Antibody Fv substitutions against an HTH cro/C1-type domain-containing protein

The target was an HTH cro/C1-type domain-containing protein, with this sequence: MEDGKAYKMNLELIKKARIEKGDSLQKMVNLIEVLDKTKYYRRENGIINFKPEEIPLIAHILEIPLEKMFIKVSKKEIHCSK

The starting Fv, with heavy chain (HC) and light chain (LC) each numbered sequentially: VH: QVQLKQSDAELVKPGASVKISCKASGYTFTWRFAHWVKQKPEQGLDWIGYIFIDISFTKYNEKFKDKVTLTADKSSSTASMHLNSLTSEDSAVYFCKRRVGTIEYWGQGTTLTVSS VL: DILMTQSHKFMSTSVGDRVSITCKASQDIEKLLAWYQQKPGRSPKVLIYSASNRQTGVPDRFTGSGSGTDFTLTISNVQSEDLTDYFCQQSDDFPWTFGVGTKLELK

Predicted structure:
């Protein structure tokens, strides 16, 4: 049982994958359709969270296995989740 | 030329189900999202939902989640909307649409008439 | 849900006039608003996206303005083919929602 563990989005992997595919922010937005450039930028840079429904779309477009979209965090990081 | 072609108008009885299809044709980029919109005879548009065709991921307007099921067949470039338990309130024109960059493509619309 | 309000269901105008159609969002939607034109029996056609950007092929007599909650579509030098229906639509959050529309009629 992994009590007290939490997960956050692996934003570094998401950004790296986009850059490695050669996708500008505008190209990424065109592929997602349901976000504009500003909304995508804020998410990729951790200013606001991706919504749960956005995660499968991003994972598929960037060819990231869904399980790799998250990383484990310490209890200290959980308390700073604002 | 990119086109979205919808299935023909339907006249159906209350309580029946119907499938409205939307097929992408012409030289085009990969079709990923199909959005569906309902328009009642007078005017006013309701966004029904979308399907992300690549993985058949759907999002519904809560208003329609028990009425509508969205599906897609990637190999035929066809998105479909299934409406169940039809009533006169379902009589409308239904549009499919997609966006590529800033350009929107709309189907010609499918008129559904539910006769009592 | 974000409510989109077009205060005038009908507006009367004359060819050559300038008319402004308004749309108000129930919350701040930044510039995530589109204006559509729809002629009878036809599908909607986008005129303006992102509040103020004219779509390719749309005459420059159509201009969009506003941000936040208050938006305006202005048609200068109204032509006879402009006497039809206009809708605003927000794309800030799901469900995407439309105004009820404004019908331009000949005075």
């Amino acid at each position: 049982m992994e009590d007290g563990k939490a997960y956050k989005m692996n934003l570094e992997l998401i950004k790296k994958a986009r850059i490695e595919k050669g996708d500008s922010l505008q190209k990424m937005v065109n592929l997602i359709e349901v976000l504009d450039k500003t909304k995508y930028y804020r998410r990729e840079n951790g200013i606001i969270n991706f919504k749960p429904e956005e995660i499968p779309l991003i994972a598929h477009i960037l060819e990231i296995p869904l399980e790799k979209m998250f990383i484990k965090v310490s209890k200290k990081e959980i308390h700073c989740s604002k | 030329q990119v086109q979205l072609k919808q299935s023909d108008a339907e006249l159906v009885k209350p309580g029946a189900s119907v499938k409205i299809s939307c097929k992408a044709s012409g030289y085009t980029f990969t079709w990923r999202f199909a959005h569906w919109v309902k328009q009642k005879p007078e005017q006013g548009l309701d966004w029904i939902g979308y399907i992300f065709i690549d993985i058949s991921f759907t999002k519904y307007n809560e208003k329609f989640k028990d009425k509508v099921t969205l599906t897609a067949d990637k190999s035929s470039s066809t998105a479909s909307m299934h409406l169940n338990s039809l009533t006169s309130e379902d009589s409308a024109v239904y549009f499919c649409k997609r966006r590529v960059g800033t350009i929107e493509y709309w189907g010609q619309g499918t008129t559904l008439t539910v006769s009592s | 849900d974000i409510l989109m309000t077009q205060s005038h269901k009908f507006m009367s105008t004359s060819v050559g006039d300038r008319v402004s159609i308004t749309c108000k969002a129930s919350q701040d939607i930044e510039k995530l608003l589109a204006w559509y034109q729809q002629k009878p029996g036809r599908s909607p056609k986008v005129l303006i996206y992102s509040a103020s950007n004219r779509q390719t092929g749309v005459p420059d007599r159509f201009t969009g303005s506003g941000s936040g909650t208050d938006f305006t579509l202005t048609i200068s030098n109204v032509q006879s083919e402009d006497l039809t229906d206009y809708f605003c639509q927000q794309s800030d959050d799901f469900p995407w929602t439309f105004g009820v529309g404004t019908k331009l009629e000949l005075k």

All structures and binding outcomes here came from computation, not from experiment.

The first variant was HC R32F + HC F57H + HC K59Y. HC R32 had grazed target L31 and I61, HC F57 had packed against target E53, P56 and L57, and HC K59 had formed a salt bridge with target E53. The predicted result was a large decline in binding. No reliable bound structure emerged. Losing a hydrophobic ring and a charge pair could both have hurt, but the effects could not be separated.

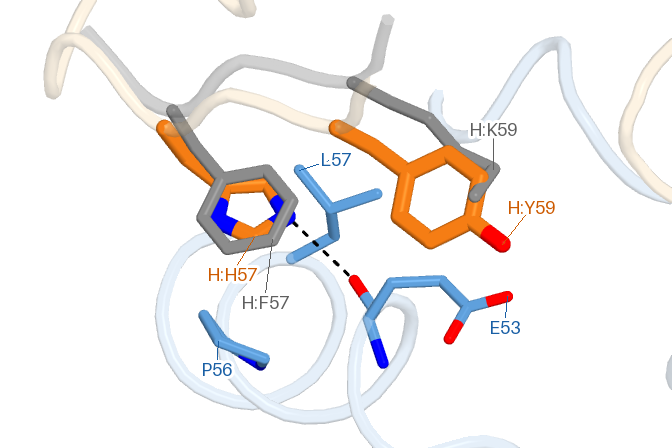
HC F57H + HC K59Y near target E53, P56 and L57, with old side chains in gray, new ones in orange and target residues in blue. Dashes in these pictures mark polar contacts in a single prediction; only those that persist from model to model count as bonds in the text.

HC W31Q replaced a CDR-H1 tryptophan that had no stable contact with the target. Compared with the starting design, it showed a gain in predicted affinity and became the parent. The glutamine made no stable contact either, and the only new feature was LC E30 lying near the like-charged target D36, so the contacts did not explain the gain.

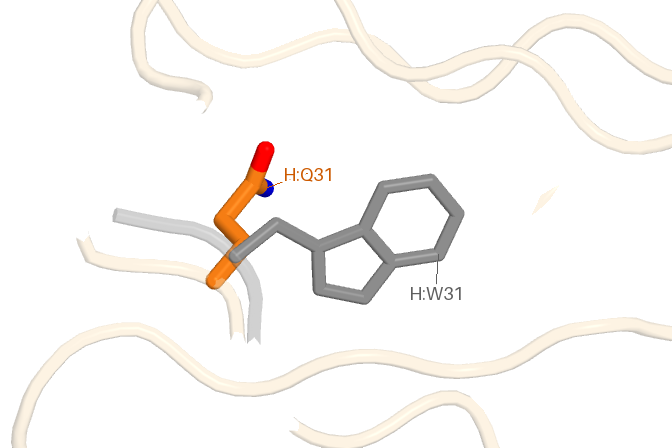
HC W31Q, with no target residue close enough to draw.

Next came HC Y50I + HC F52H + HC K59R, all in CDR-H2. HC Y50 had rested on target V34, HC F52 on target L57, H60 and I61, and HC K59 had paired with target E53. This variant was expected to bind more tightly, and all three substitutions were carried forward. HC I50 kept target V34, HC H52 touched only target L57, and HC R59 just reached target E53. HC D54 lost target H60 and HC I55 traded target P56 for L57, while HC F57 gained target V34 and HC Q31 hydrogen-bonded to target E33. The smaller side chains may have let the loops settle differently, though no single substitution could be credited.

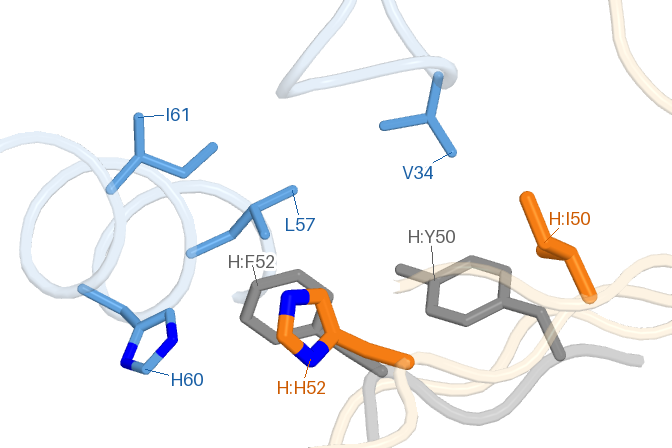
HC F52H + HC Y50I beside target V34, L57, H60 and I61.

HC T30P + HC R99I + LC W96L changed a threonine that brushed target L31, an arginine salt-bridged to target E33 and a tryptophan lying against target V34. The prediction was a much poorer binder than the parent, with no dependable docking. Isoleucine cannot pair with glutamate, leucine offers less surface than tryptophan, and proline restricts the backbone, so any of them could have contributed.

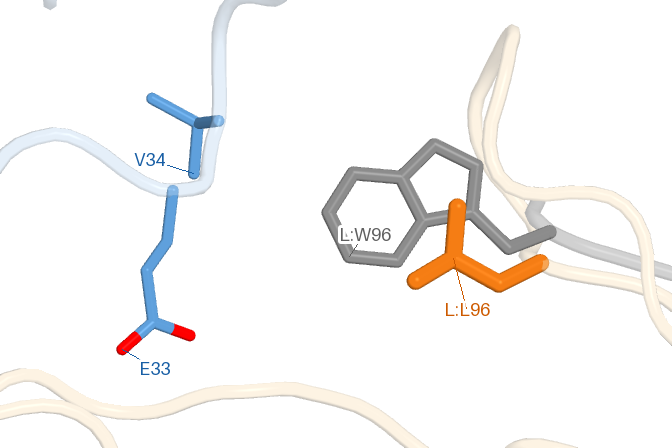
LC W96L with target E33 and V34.

In HC Q31N + HC I50Y + LC F94L, the original HC Q31 had packed on target N30 and L31 and hydrogen-bonded to the N30 backbone and to E33. HC I50 and LC F94 had both touched target V34. The modelled grip was far worse, and the complex could not be placed with confidence. Asparagine may have been too short for those hydrogen bonds, or tyrosine may no longer have fitted.

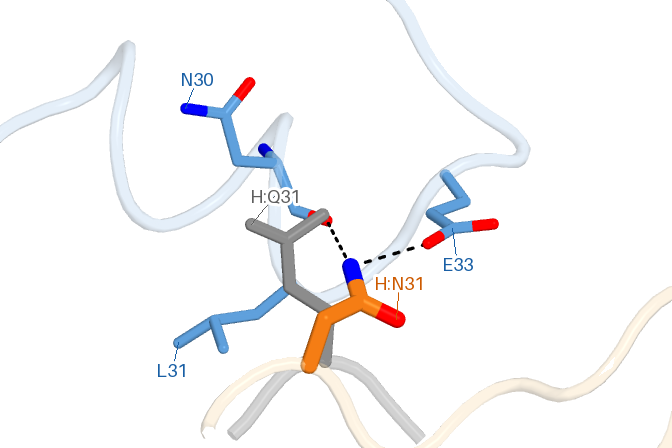
HC Q31N with target N30, L31 and E33.

LC F94L was then tested alone, replacing the CDR-L3 ring that lay on target V34. Predicted binding was essentially unchanged, and the parent was kept. The leucine made no lasting contact, suggesting that this ring was dispensable and that the preceding loss involved the HC substitutions.

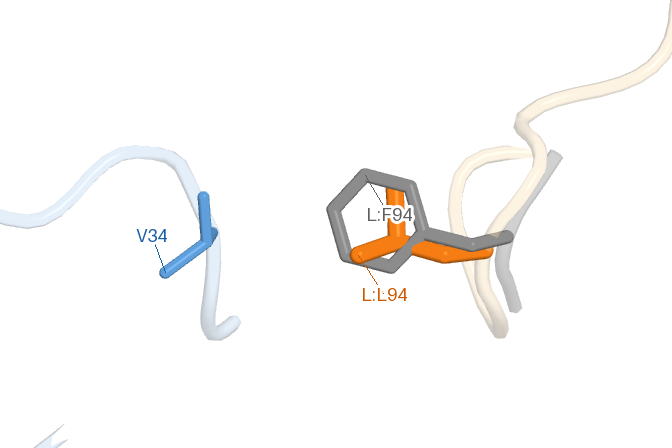
LC F94L next to target V34.

LC L32Y swapped out a CDR-L1 leucine that had packed against target D36. Relative to the parent, it showed a large loss of computed affinity. With no trustworthy structure to inspect, one possible reason was that the longer, rigid tyrosine crowded the target around D36.

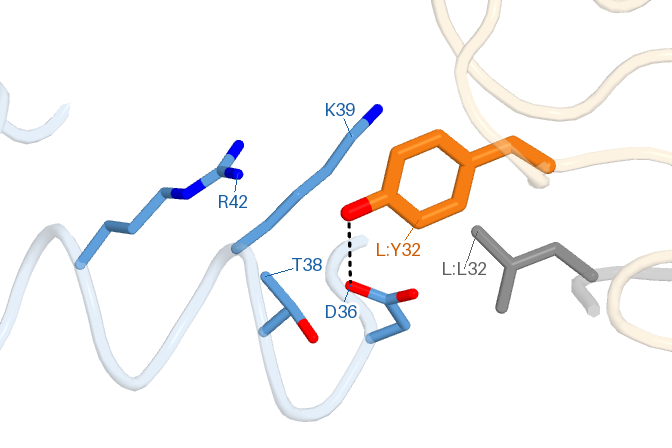
LC L32Y near target D36, T38, K39 and R42.

HC Q31M + HC F33M + HC R59P altered the glutamine contacting target N30, L31 and E33, a phenylalanine covering target I32, E33 and L57, and the arginine at the edge of target E53. It was expected to bind far less tightly. HC M31 and HC P59 had no stable contacts, and HC M33 kept target E33 and L57 but not I32. HC R99 gained packing on target E33, but HC I50 and LC F94 both left target V34. The combined loss of hydrogen bonds and packing probably explained the drop.

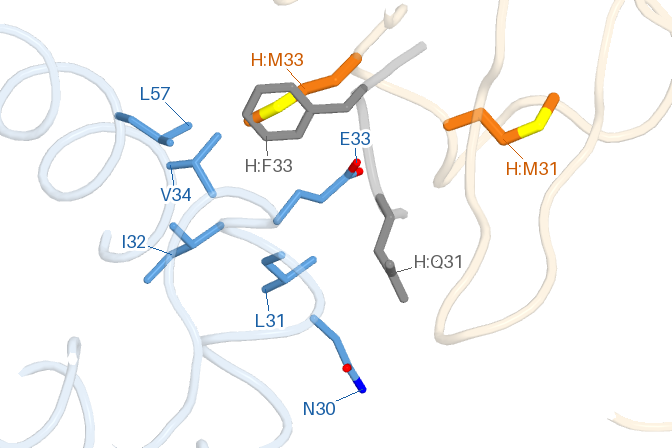
HC F33M + HC Q31M with target N30, L31, I32, E33, V34 and L57.

HC I50W + HC I55T + HC F57V reworked the hydrophobic face of CDR-H2. HC I50 had touched target V34, HC I55 target L57 and H60, and HC F57 target V34, E53 and L57. The model rated it a much weaker binder than the parent. HC W50 reached target V34 and L57, HC T55 kept only target H60, and HC V57 exchanged target V34 for P56. HC Q31 lost its bond to target E33, and LC F94 lost target V34. Redistributing the bulk may have shifted the whole fit.

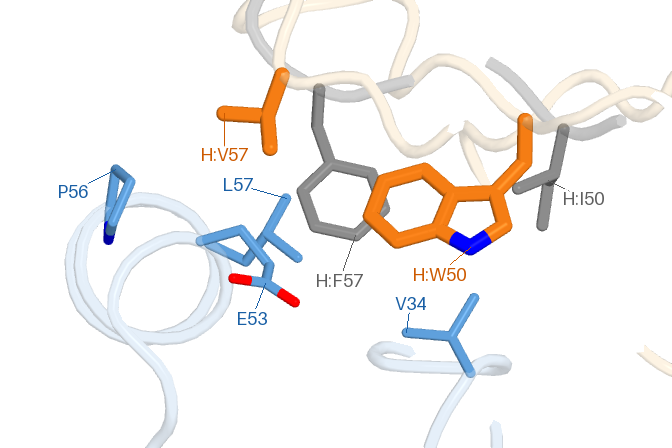
HC F57V + HC I50W with target V34, E53, P56 and L57.

LC D92L removed an aspartate that formed a salt bridge and a backbone hydrogen bond with target K39, but also sat near the negative target D36. The predicted grip was about the same, so the parent stayed. The backbone bond survived, and LC D93 picked up a salt bridge to target K39. Losing an attraction and a repulsion together may have roughly cancelled out.

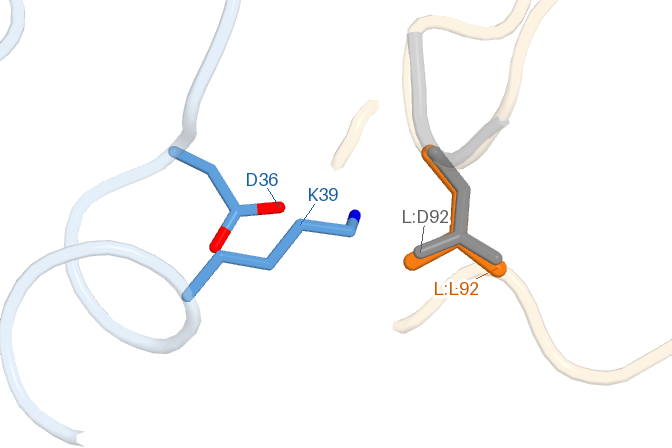
LC D92L beside target D36 and K39.

HC F33N put a small polar residue in place of the ring covering target I32, E33 and L57. The computed outcome was a steep decline in binding, and no convincing complex formed. Asparagine is a poor partner for isoleucine and leucine, so the result suggested that this position needed a broad nonpolar surface.

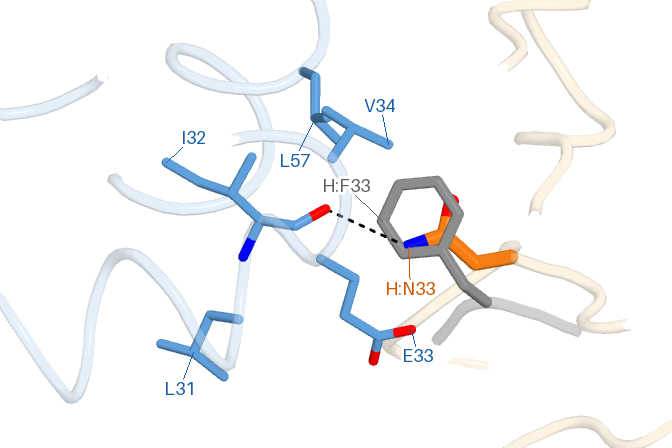
HC F33N with target L31, I32, E33, V34 and L57.

HC I50F enlarged the isoleucine resting on target V34. Against the parent, predicted affinity fell sharply. The phenylalanine still touched target V34, but HC F57 no longer did, and HC Q31 lost both target L31 and its bond to E33. The ring probably disturbed its neighbours' fit. That agreed with the tyrosine and tryptophan variants of this parent, although the starting design had accommodated tyrosine here.

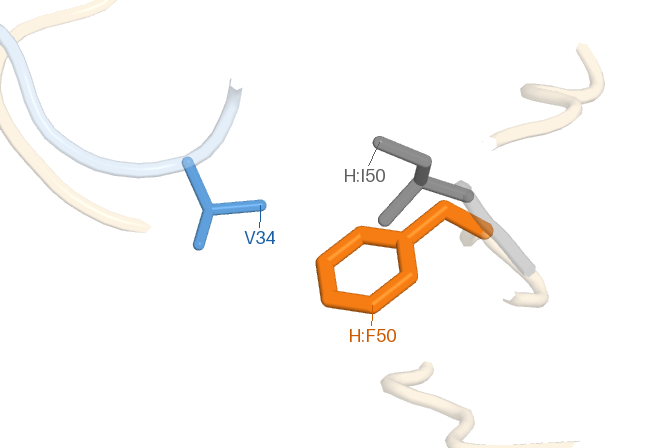
HC I50F against target V34.

HC F57I replaced the ring spanning target V34, E53 and L57 with a branched aliphatic side chain. It was expected to bind much less tightly, and no reliable binding mode was found. Isoleucine is also hydrophobic, so the likely issue was its shape and shorter reach.

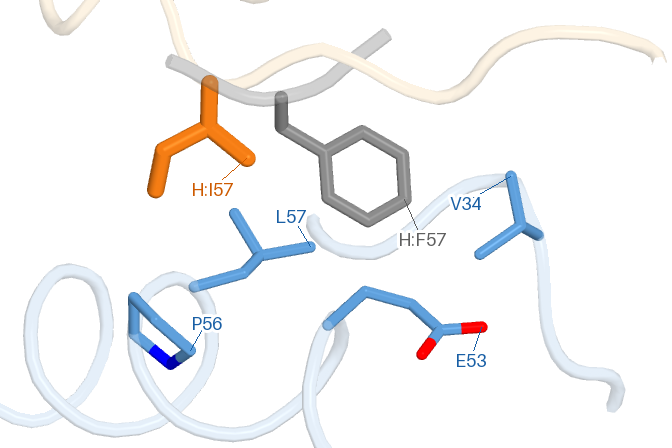
HC F57I with target V34, E53, P56 and L57.

LC D92T returned to the aspartate that paired with target K39 and lay close to target D36. It was predicted to be on par with the parent and was not adopted. Threonine kept the backbone hydrogen bond to target K39 and added another hydrogen bond to it. As with leucine, the negative charge appeared unnecessary.

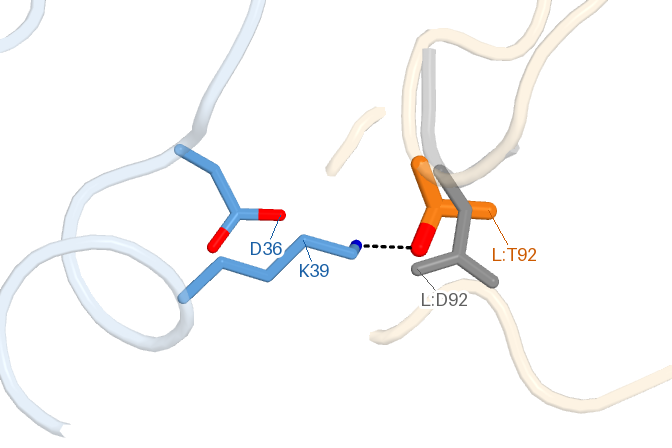
LC D92T beside target D36 and K39.

HC F57L offered another aliphatic replacement for the ring over target V34, E53 and L57. The modelled grip was much worse. Leucine held only target L57, while HC I50 lost target V34 and HC Q31 lost its bond to target E33. Phenylalanine seemed to bridge these target residues in a way that smaller side chains could not.

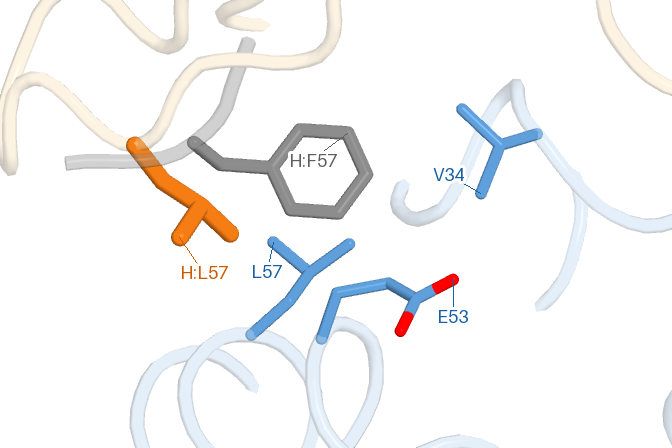
HC F57L with target V34, E53 and L57.

HC R99K kept the positive charge of a CDR-H3 arginine that had been salt-bridged to target E33. The predicted outcome was an improvement in binding, and this became the parent. The lysine only grazed target E33, so its own contacts did not explain the gain. In this model HC R59 formed a salt bridge with target E53 and HC F33 reached target V34, so the slimmer side chain may have allowed a better fit elsewhere.

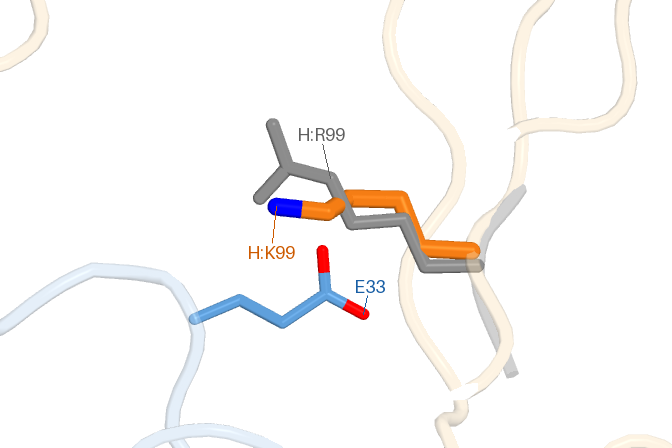
HC R99K near target E33.

HC Q31M + HC D54E + HC R59K followed. HC Q31 had contacted target N30, L31 and E33, HC D54 had skimmed target H60, and HC R59 had paired with target E53 while lying near the positive target K51. The variant showed a loss of predicted affinity relative to the parent. HC E54 packed on and hydrogen-bonded to target H60, and HC K59 kept the salt bridge, but HC M31 made no stable contact and HC F33 lost target V34. Losing the glutamine's hydrogen bonds was a plausible cause, though it was not tested alone.

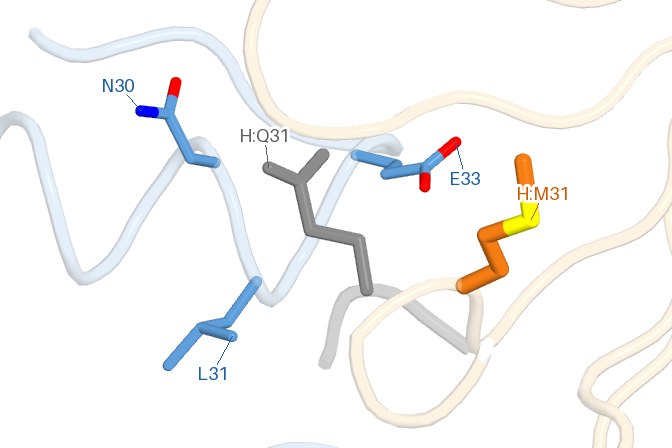
HC Q31M with target N30, L31 and E33.

HC R32N replaced an arginine that only lightly touched target E33. It was expected to bind less tightly than the parent. The asparagine had no stable contact. So small a contact change explained little, though the arginine's charge may have helped near the glutamate.

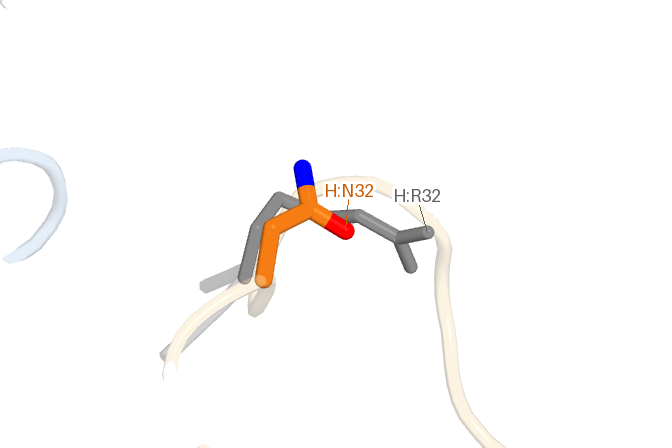
HC R32N, with no target residue near enough to show.

The best design carried HC W31Q + HC Y50I + HC F52H + HC K59R + HC R99K. It was predicted to bind far better than the start, with moderate confidence in the modelled interface.

Its sequence was: VH: QVQLKQSDAELVKPGASVKISCKASGYTFTQRFAHWVKQKPEQGLDWIGIIHIDISFTRYNEKFKDKVTLTADKSSSTASMHLNSLTSEDSAVYFCKRKVGTIEYWGQGTTLTVSS VL: DILMTQSHKFMSTSVGDRVSITCKASQDIEKLLAWYQQKPGRSPKVLIYSASNRQTGVPDRFTGSGSGTDFTLTISNVQSEDLTDYFCQQSDDFPWTFGVGTKLELK

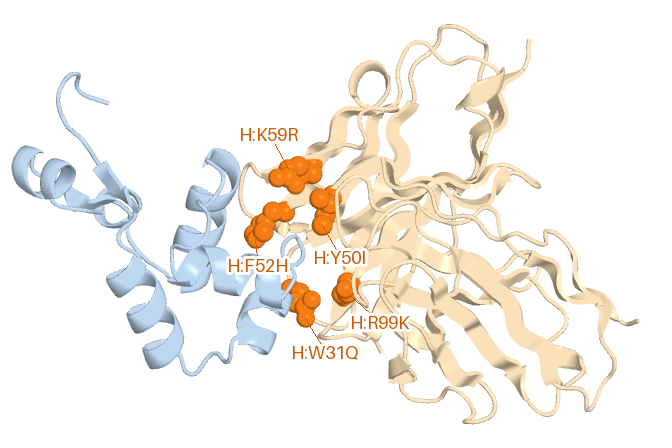
The whole final complex, with the target in pale blue, the binder in pale orange and side chains that differ from the start as orange spheres.

Overall, the predictions favored close hydrophobic packing on target I32, V34 and L57. That meant phenylalanine at HC 33 and HC 57 and a compact isoleucine at HC 50, supported by HC I55 on target L57 and H60 and by LC W96 on target V34. Around that patch they favored polar partners: HC Q31 for the target N30 backbone and E33, HC H35 for target E33, and a positive residue at HC 59 for target E53. Lysine did better than arginine at HC 99, and arginine better than asparagine at HC 32. LC 92 tolerated neutral side chains while its backbone held target K39, and LC 94 accepted leucine. The changes to avoid, by these predictions, were smaller side chains at HC 33 or HC 57, an aromatic ring at HC 50 in the reshaped CDR-H2, and tyrosine in place of LC L32 beside target D36.